The target is a DUF2017 domain-containing protein from Crossiella.

Target sequence: MIRWARAGTRFAGHGQPHRIRWLRARLGELAQLIDWRTAQYSTGYPLGALLGMPLPPELPSEPVLGTLLRAALLDRDDPAEIQLWWEPDFLAELRAGITTTLDTLDESTGLISLPADPASVRGWSSVLLHLRIAYTATWAPELLTTGELPDAPADRQLTYQHAAWLWDAVNTLHAFAVN

Starting minibinder: PSFKAYLKKVLNKDQLKKFAHLLFDYNKKIISGEATIDDFLKAFNDFFIEEQGITSDEFLEKFEKAQ

Backbone model:
Amino acid sequence: MIRWARAGTRFAGHGQPHRIRWLRARLGELAQLIDWRTAQYSTGYPLGALLGMPLPPELPSEPVLGTLLRAALLDRDDPAEIQLWWEPDFLAELRAGITTTLDTLDESTGLISLPADPASVRGWSSVLLHLRIAYTATWAPELLTTGELPDAPADRQLTYQHAAWLWDAVNTLHAFAVN
Amino acid sequence: PSFKAYLKKVLNKDQLKKFAHLLFDYNKKIISGEATIDDFLKAFNDFFIEEQGITSDEFLEKFEKAQ
Repeated sequence: MIRWARAGTRFAGHGQPHRIRWLRARLGELAQLIDWRTAQYSTGYPLGALLGMPLPPELPSEPVLGTLLRAALLDRDDPAEIQLWWEPDFLAELRAGITTTLDTLDESTGLISLPADPASVRGWSSVLLHLRIAYTATWAPELLTTGELPDAPADRQLTYQHAAWLWDAVNTLHAFAVN
Repeated sequence: PSFKAYLKKVLNKDQLKKFAHLLFDYNKKIISGEATIDDFLKAFNDFFIEEQGITSDEFLEKFEKAQ
């Protein structure tokens, strides 16, 4: 569990170094997935090049991206609207948030430092919650179904603990920031 | 501001959806060889006449002046 304190205009967190190292590695993997998708926005599409509007290809069957986009766009079912207007902005915001969140983390000490303003707290929390969705879509997709959590198999106990840790990290920060 | 940002500013939600379908439908047709870029440019002009009451050339002129 991360212990939080105020240090002037910043919140200082102290977690276990191995948890912070794990978090940094998973954020890096998510950033690479986003970079892979946004690289497909190339001007190689004929009309994208014509209009100066790089067009995303059709929404991939890749399950992590599909799950992230559905979670972000709950009321939208029009693939063309999602691909042209929503996905690029969502992925750009998440990608920038990952960079900002990585900059808050020191894996050698387990120290975390972020600005104390509400927008920074929401941004940090949003990144971790999206990471939890991506992580569970990859390693424990049964956790994405609501209401009925299976017992963790012996070979996936750490996976479930990591998903729970991400949720606890967000809740602990919000509980601290409210007070 | 980009052309994409300008479209988001001046088109309503229904028009944005129609524009997205226009683009992706013709992009597929051009890739498959069922349509040409000239076919798209005609449909692009028809879209602006129907949805904005002006030609695509007039719309692009307004975009340039808004820069």

Every structure and outcome here reflects how a prediction model sees the interface, and none comes from an experiment.

The first mutant, K17L with F40E, is predicted to bind more weakly than the starting design, which remains the reference. In that design, binder K17 lies against target D78, and F40, on helix 3, rests on target L47 and L50. The mutant cannot be placed reliably, so its contacts are unknown. Either a charge among leucines or the loss of a lysine beside an acid could be responsible.

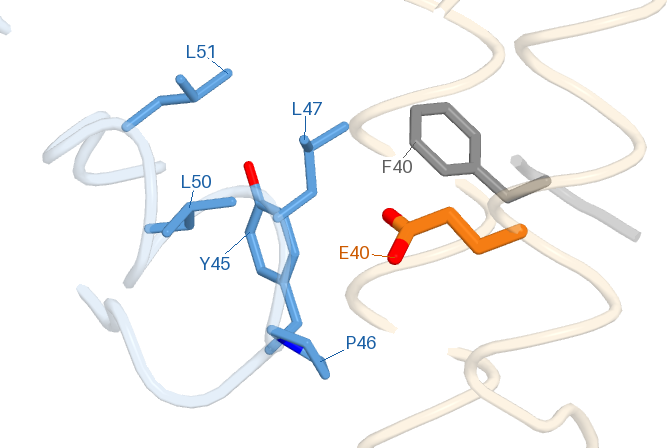
F40E near target L47, L50 and L51, with the old side chain gray, the new one orange and target residues blue. The close-ups each come from a single predicted structure, whose polar contacts are dashed; some don't hold up in repeat predictions, and the text doesn't count them.

Combining L16K, I31V and L41F gives tighter predicted binding, and this mutant becomes the reference. Binder K16, on helix 2, keeps the leucine's packing and backbone hydrogen bond with target W85. V31 holds target P46 but loses Y45, while F41 takes over target L50 from binder F40. The larger residue at 41 may cover that leucine better, but the three mutations cannot be separated here.

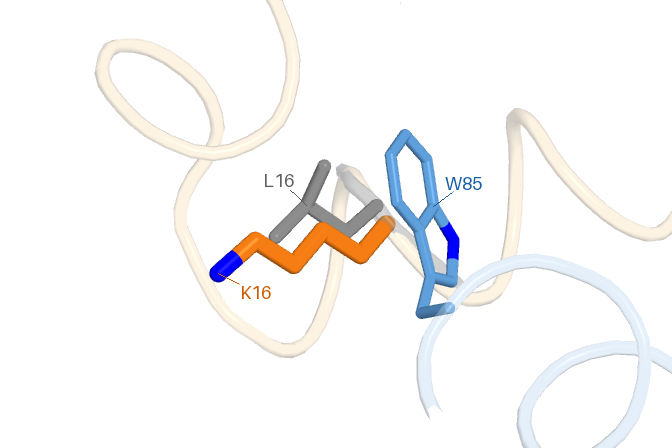
L16K beside target W85.

K8M with F44M leaves predicted binding about the same, and the reference stands. On helix 1, M8 gives up the lysine's salt bridge to target D89 and its hydrogen bond to the W85 backbone, but packs on both W85 and W86. The added packing may offset the lost polar contacts. Neither residue at binder position 44 touches the target consistently.

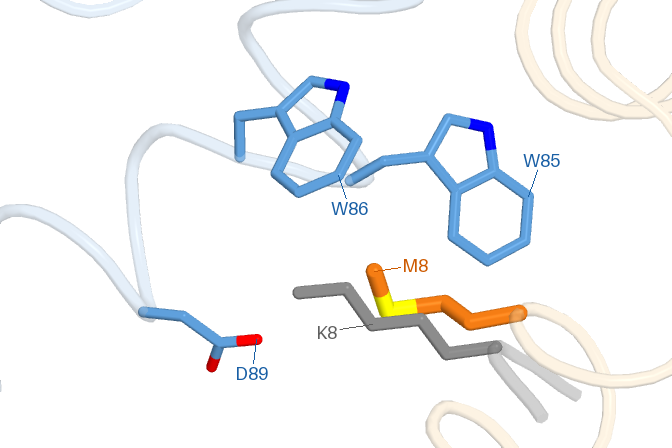
K8M with target W85, W86 and D89.

A mutant carrying K4Y, H21Q and F24V is predicted to bind more weakly. Binder Y4 adds contacts with target P54 and P88, but Q21 loses the histidine's hydrogen bond to target D78. V24 only grazes target A80, where phenylalanine also reached Y45, L55, Q83 and L84. The losses along helix 2 are a plausible cause, though the tyrosine may contribute too.

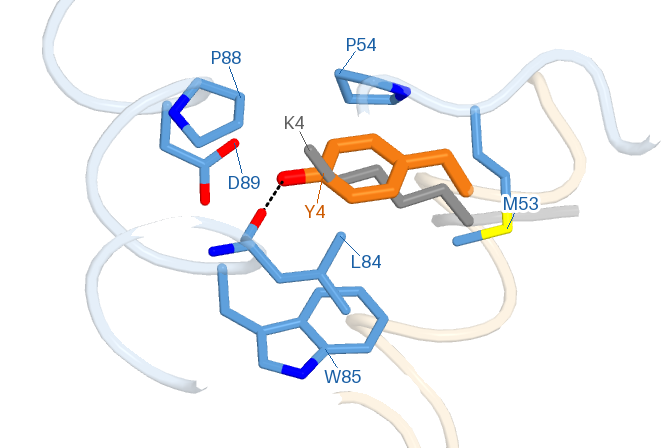
K4Y among target M53, P54, L84, W85 and P88.

With F24L alone, predicted binding is essentially unchanged, so the reference keeps F24. The leucine retains target L55, A80 and Q83 while letting go of Y45 and L84. This site apparently needs no aromatic ring, provided a nonpolar side chain reaches far enough.

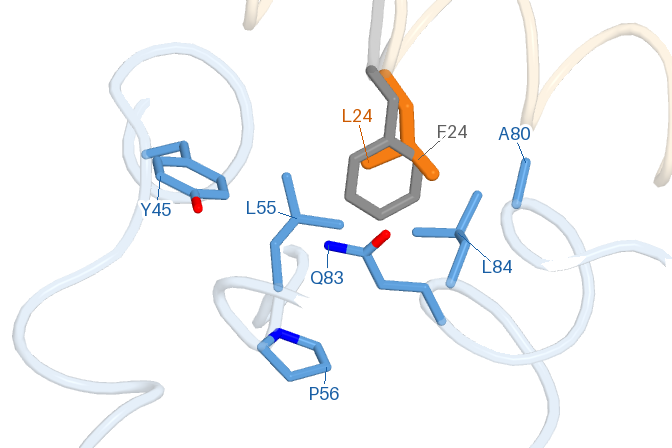
F24L facing target Y45, L55, A80, Q83 and L84.

L23R, F24D and F40L together are predicted to bind far more weakly. Binder R23 gains a hydrogen bond to target Q83 but loses L51 and L55. D24 keeps almost none of the phenylalanine's packing, and L40 merely brushes target L47. Binder F3 and L7 also come away from target M53. Placing two charges against a largely nonpolar surface is probably costly, although the smaller residue at 40 may share the blame.

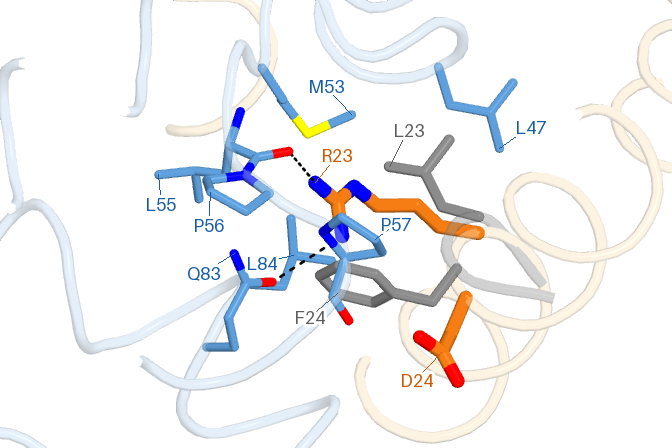
L23R and F24D near target L47, L55, P57, Q83 and L84.

Pairing K16T with A20I makes little difference to predicted binding, and neither is kept. Binder T16 has no consistent contact with the target. I20 meets target E81, I82 and W85 instead of the alanine's A80 and L84, and binder K4 moves its hydrogen bond from the L84 backbone to that of W85. The binder seems to settle into a shifted but comparable fit.

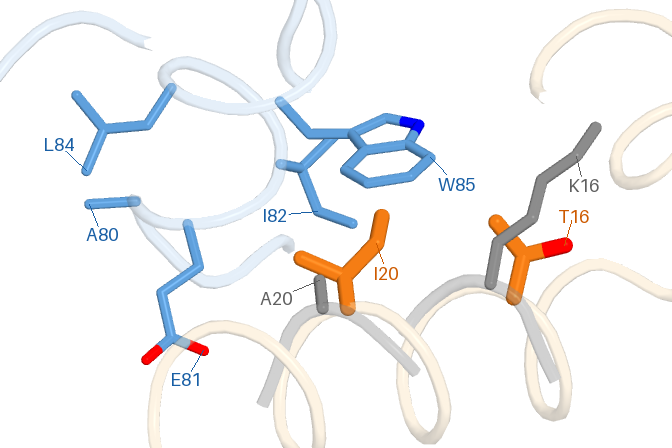
A20I and K16T with target A80, E81, I82, L84 and W85.

Weaker binding is predicted for K4P. The binder's lysine packs on target M53 and W85 and hydrogen-bonds to the L84 backbone, whereas proline keeps only M53. Binder F19 also loses target L84. Proline is short and cannot donate a hydrogen bond, which likely leaves helix 1 less well attached.

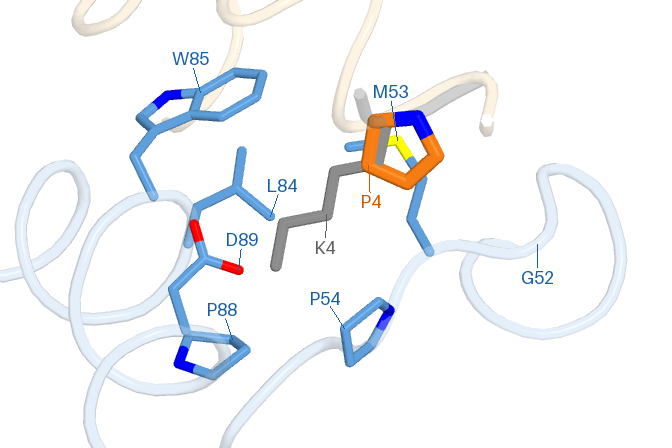
K4P near target M53, L84 and W85.

F44Y is predicted to bind about as tightly as the reference and is not adopted. The tyrosine reaches target L51, which F44 does not steadily touch in the reference, and binder L11 picks up target W85. These additions bring no clear benefit, suggesting that position 44 is peripheral.

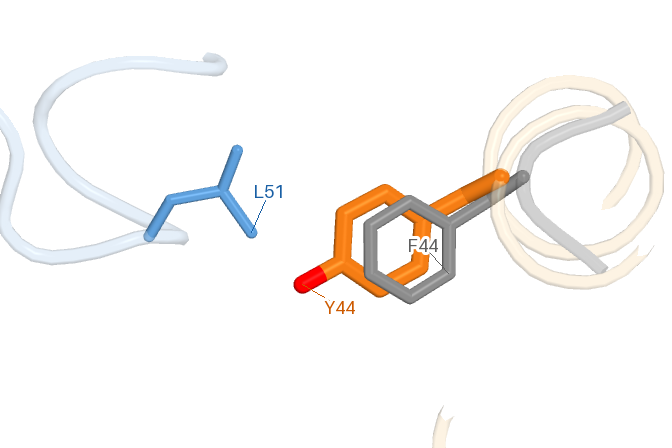
F44Y beside target L51.

For K4Y with F19Y, the prediction is weaker binding. Binder Y4 keeps the lysine's contacts and adds target P54, while Y19 packs on target M53, L84 and W85 just as phenylalanine does. The contacts do not explain the decline. Losing the positive charge at 4 or burying a hydroxyl at 19 could each matter.

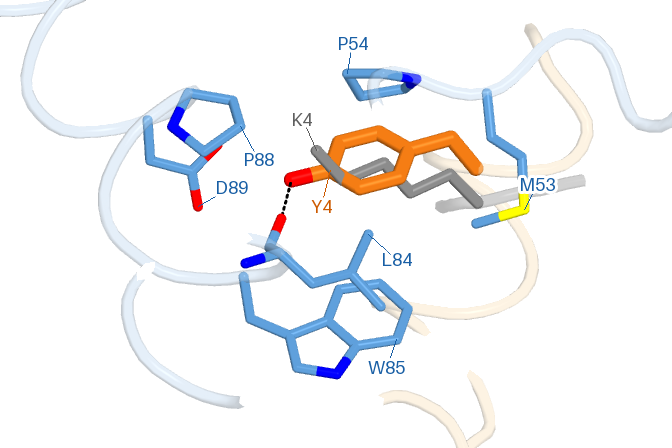
K4Y with target M53, P54, L84 and W85.

The combination of K17I, A20V and F40Y is predicted to bind much more weakly. Binder I17 trades target E81 for P79 and I82, V20 moves from target A80 and L84 to E81 and W85, and Y40 loses target L51. Binder F3 and L7 both leave target M53. Changes across all three helices suggest a displaced binder, without identifying which mutation is responsible.

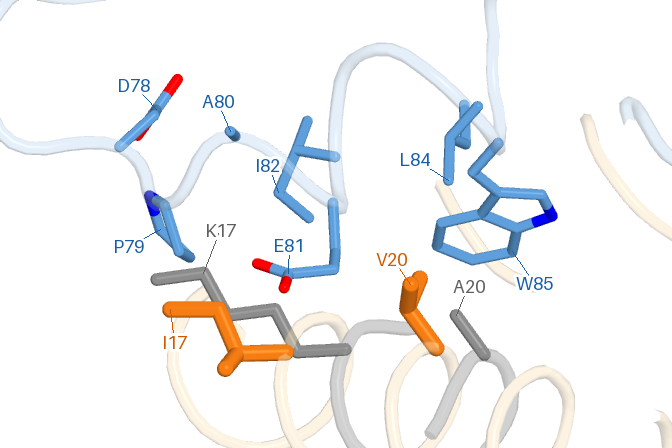
A20V and K17I along target P79, A80, E81, I82, L84 and W85.

F24M is predicted to bind more tightly and becomes the new reference. Methionine keeps target L55, A80, Q83 and L84, dropping only Y45, and binder F3 gains target L51. Since leucine brought no gain here, the advantage may come from a long, flexible, unbranched chain that adapts to the site.

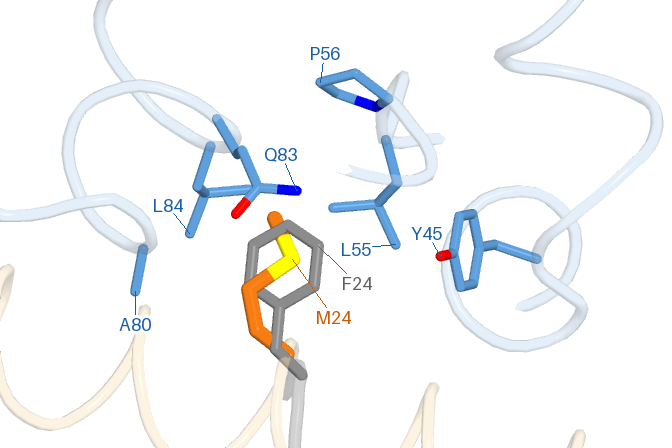
F24M among target Y45, L55, A80, Q83 and L84.

Predicted binding becomes far weaker with A20V alone. The valine loses target A80 and touches L84 and W85, while neighboring binder H21 loses its hydrogen bond to target D78 and its packing on D78 and A80. The added bulk probably lifts this part of helix 2 away. Size is not an absolute rule, however, because isoleucine was tolerated alongside K16T in a shifted fit.

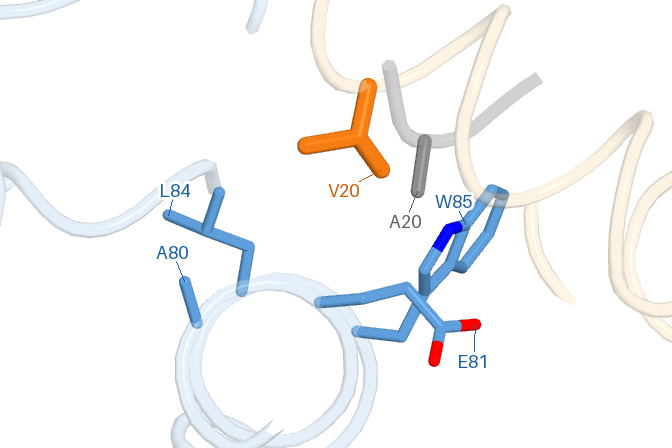
A20V against target A80, E81, L84 and W85.

V31I with F41L, restoring two starting residues, is predicted to bind about equally well, and the reference retains V31 and F41. Binder I31 regains target Y45, and as L41 withdraws from target L50, binder F40 covers it again. The two arrangements appear interchangeable. This hints that L16K drove the earlier gain, although the comparison now includes M24.

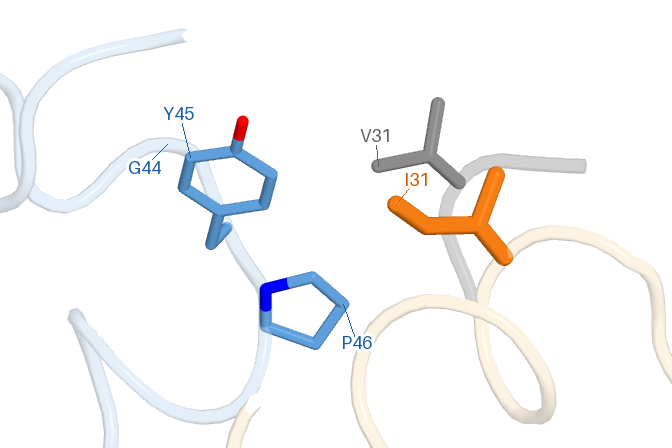
V31I near target G44, Y45 and P46.

The K8L mutant is predicted to bind more weakly. Leucine still packs on target W85 but cannot form the salt bridge to D89, and binder F40 loses target L51. Methionine, tested with F44M, lost the same bridge without a net penalty, but it also reached target W86. The bridge therefore seems to matter when nothing replaces it.

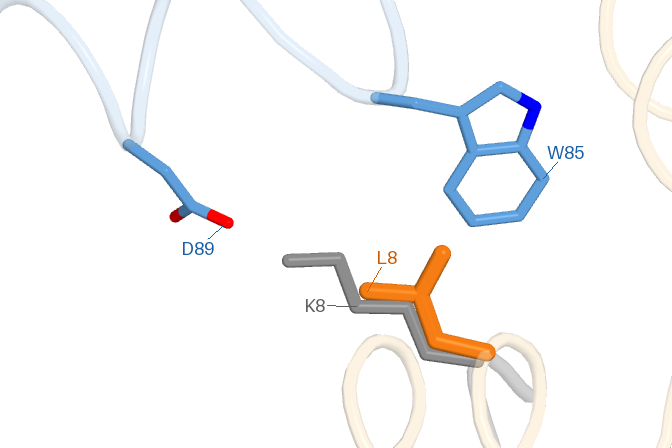
K8L with target W85 and D89.

F3L with N27A yields tighter predicted binding, and both enter the reference. Binder L3 keeps target M53 but releases L51. A27 still packs on target Y45 and L47, without the asparagine's hydrogen bond to the L47 backbone. Elsewhere, binder K28, I37 and F41 gain target Y45, L50 and L51, respectively. Smaller side chains may let helices 2 and 3 sit closer, though neither mutation is tested alone.

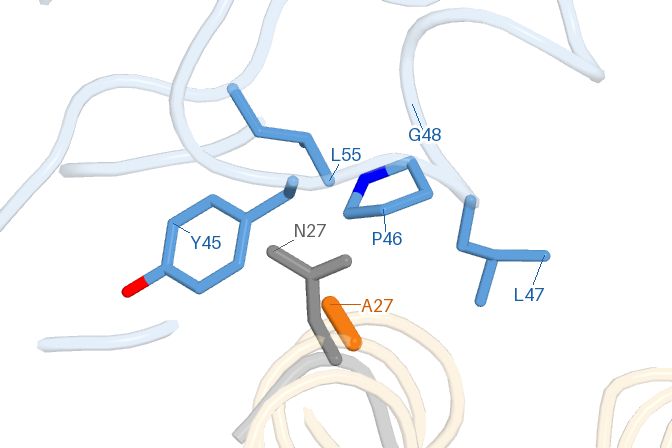
N27A beside target Y45, P46 and L47.

K16F is predicted to bind more weakly, so the lysine stays. Phenylalanine packs on target W85 but loses the backbone hydrogen bond to it, and binder K17 and A20 both lose target E81. Since the bond is made by the binder's main chain, the ring probably disturbs the local fit. Threonine also lost the bond, but there I20 reached W85 and may have compensated.

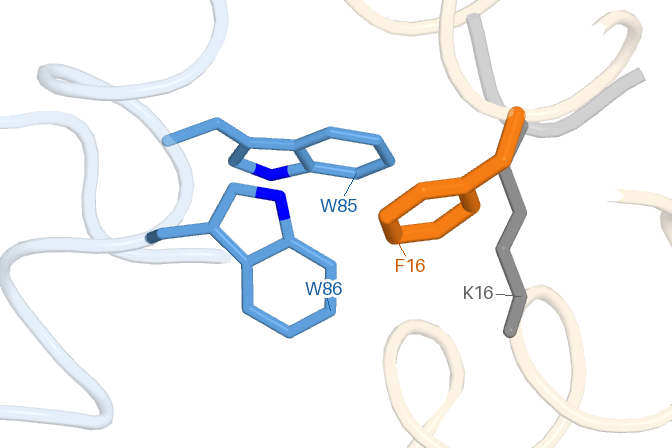
K16F next to target W85 and W86.

The best design is the F3L and N27A mutant, which also carries L16K, F24M, I31V and L41F. It has a confidently modelled interface and is predicted to bind far more tightly than the starting design.

Final sequence: PSLKAYLKKVLNKDQKKKFAHLLMDYAKKIVSGEATIDDFFKAFNDFFIEEQGITSDEFLEKFEKAQ

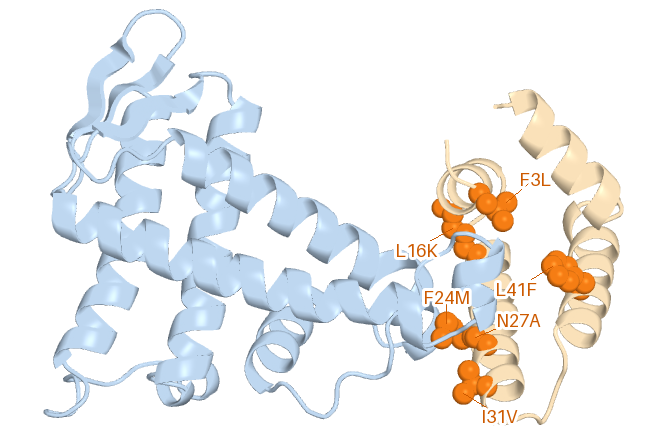
The final complex, with the target pale blue, the binder pale orange and side chains that differ from the start as orange spheres.

The predictions favor a binder that covers the target's nonpolar surface closely, with polar contacts around the edges. At the center, binder F19, A20 and L23 pack on target L84, and L23 also reaches L47, M53 and L55. Position 24 does best with methionine and accepts leucine or phenylalanine. Binder L3 and L7 cover target M53, while A27, I30, V31, I37, F40 and F41 cover the patch formed by target Y45, L47, L50 and L51. Positions 31, 41 and 44 appear to tolerate conservative changes.

Around target W85, the predictions favor lysines at binder positions 4, 8 and 16. All three pack on the tryptophan, and K4 and K8 also pair with target D89. Binder H21 is worth keeping for its hydrogen bond to target D78.

The clearest mutations to avoid are valine at 20, proline at 4, leucine at 8 and phenylalanine at 16. Charges at 23, 24 or 40, other replacements of F40, valine at 24 and tyrosine at 4 or 19 also look unfavorable, though they appear only in combinations. Extra contacts alone do not ensure tighter predicted binding, and side chains that let the helices sit snugly seem to serve this target better than added bulk.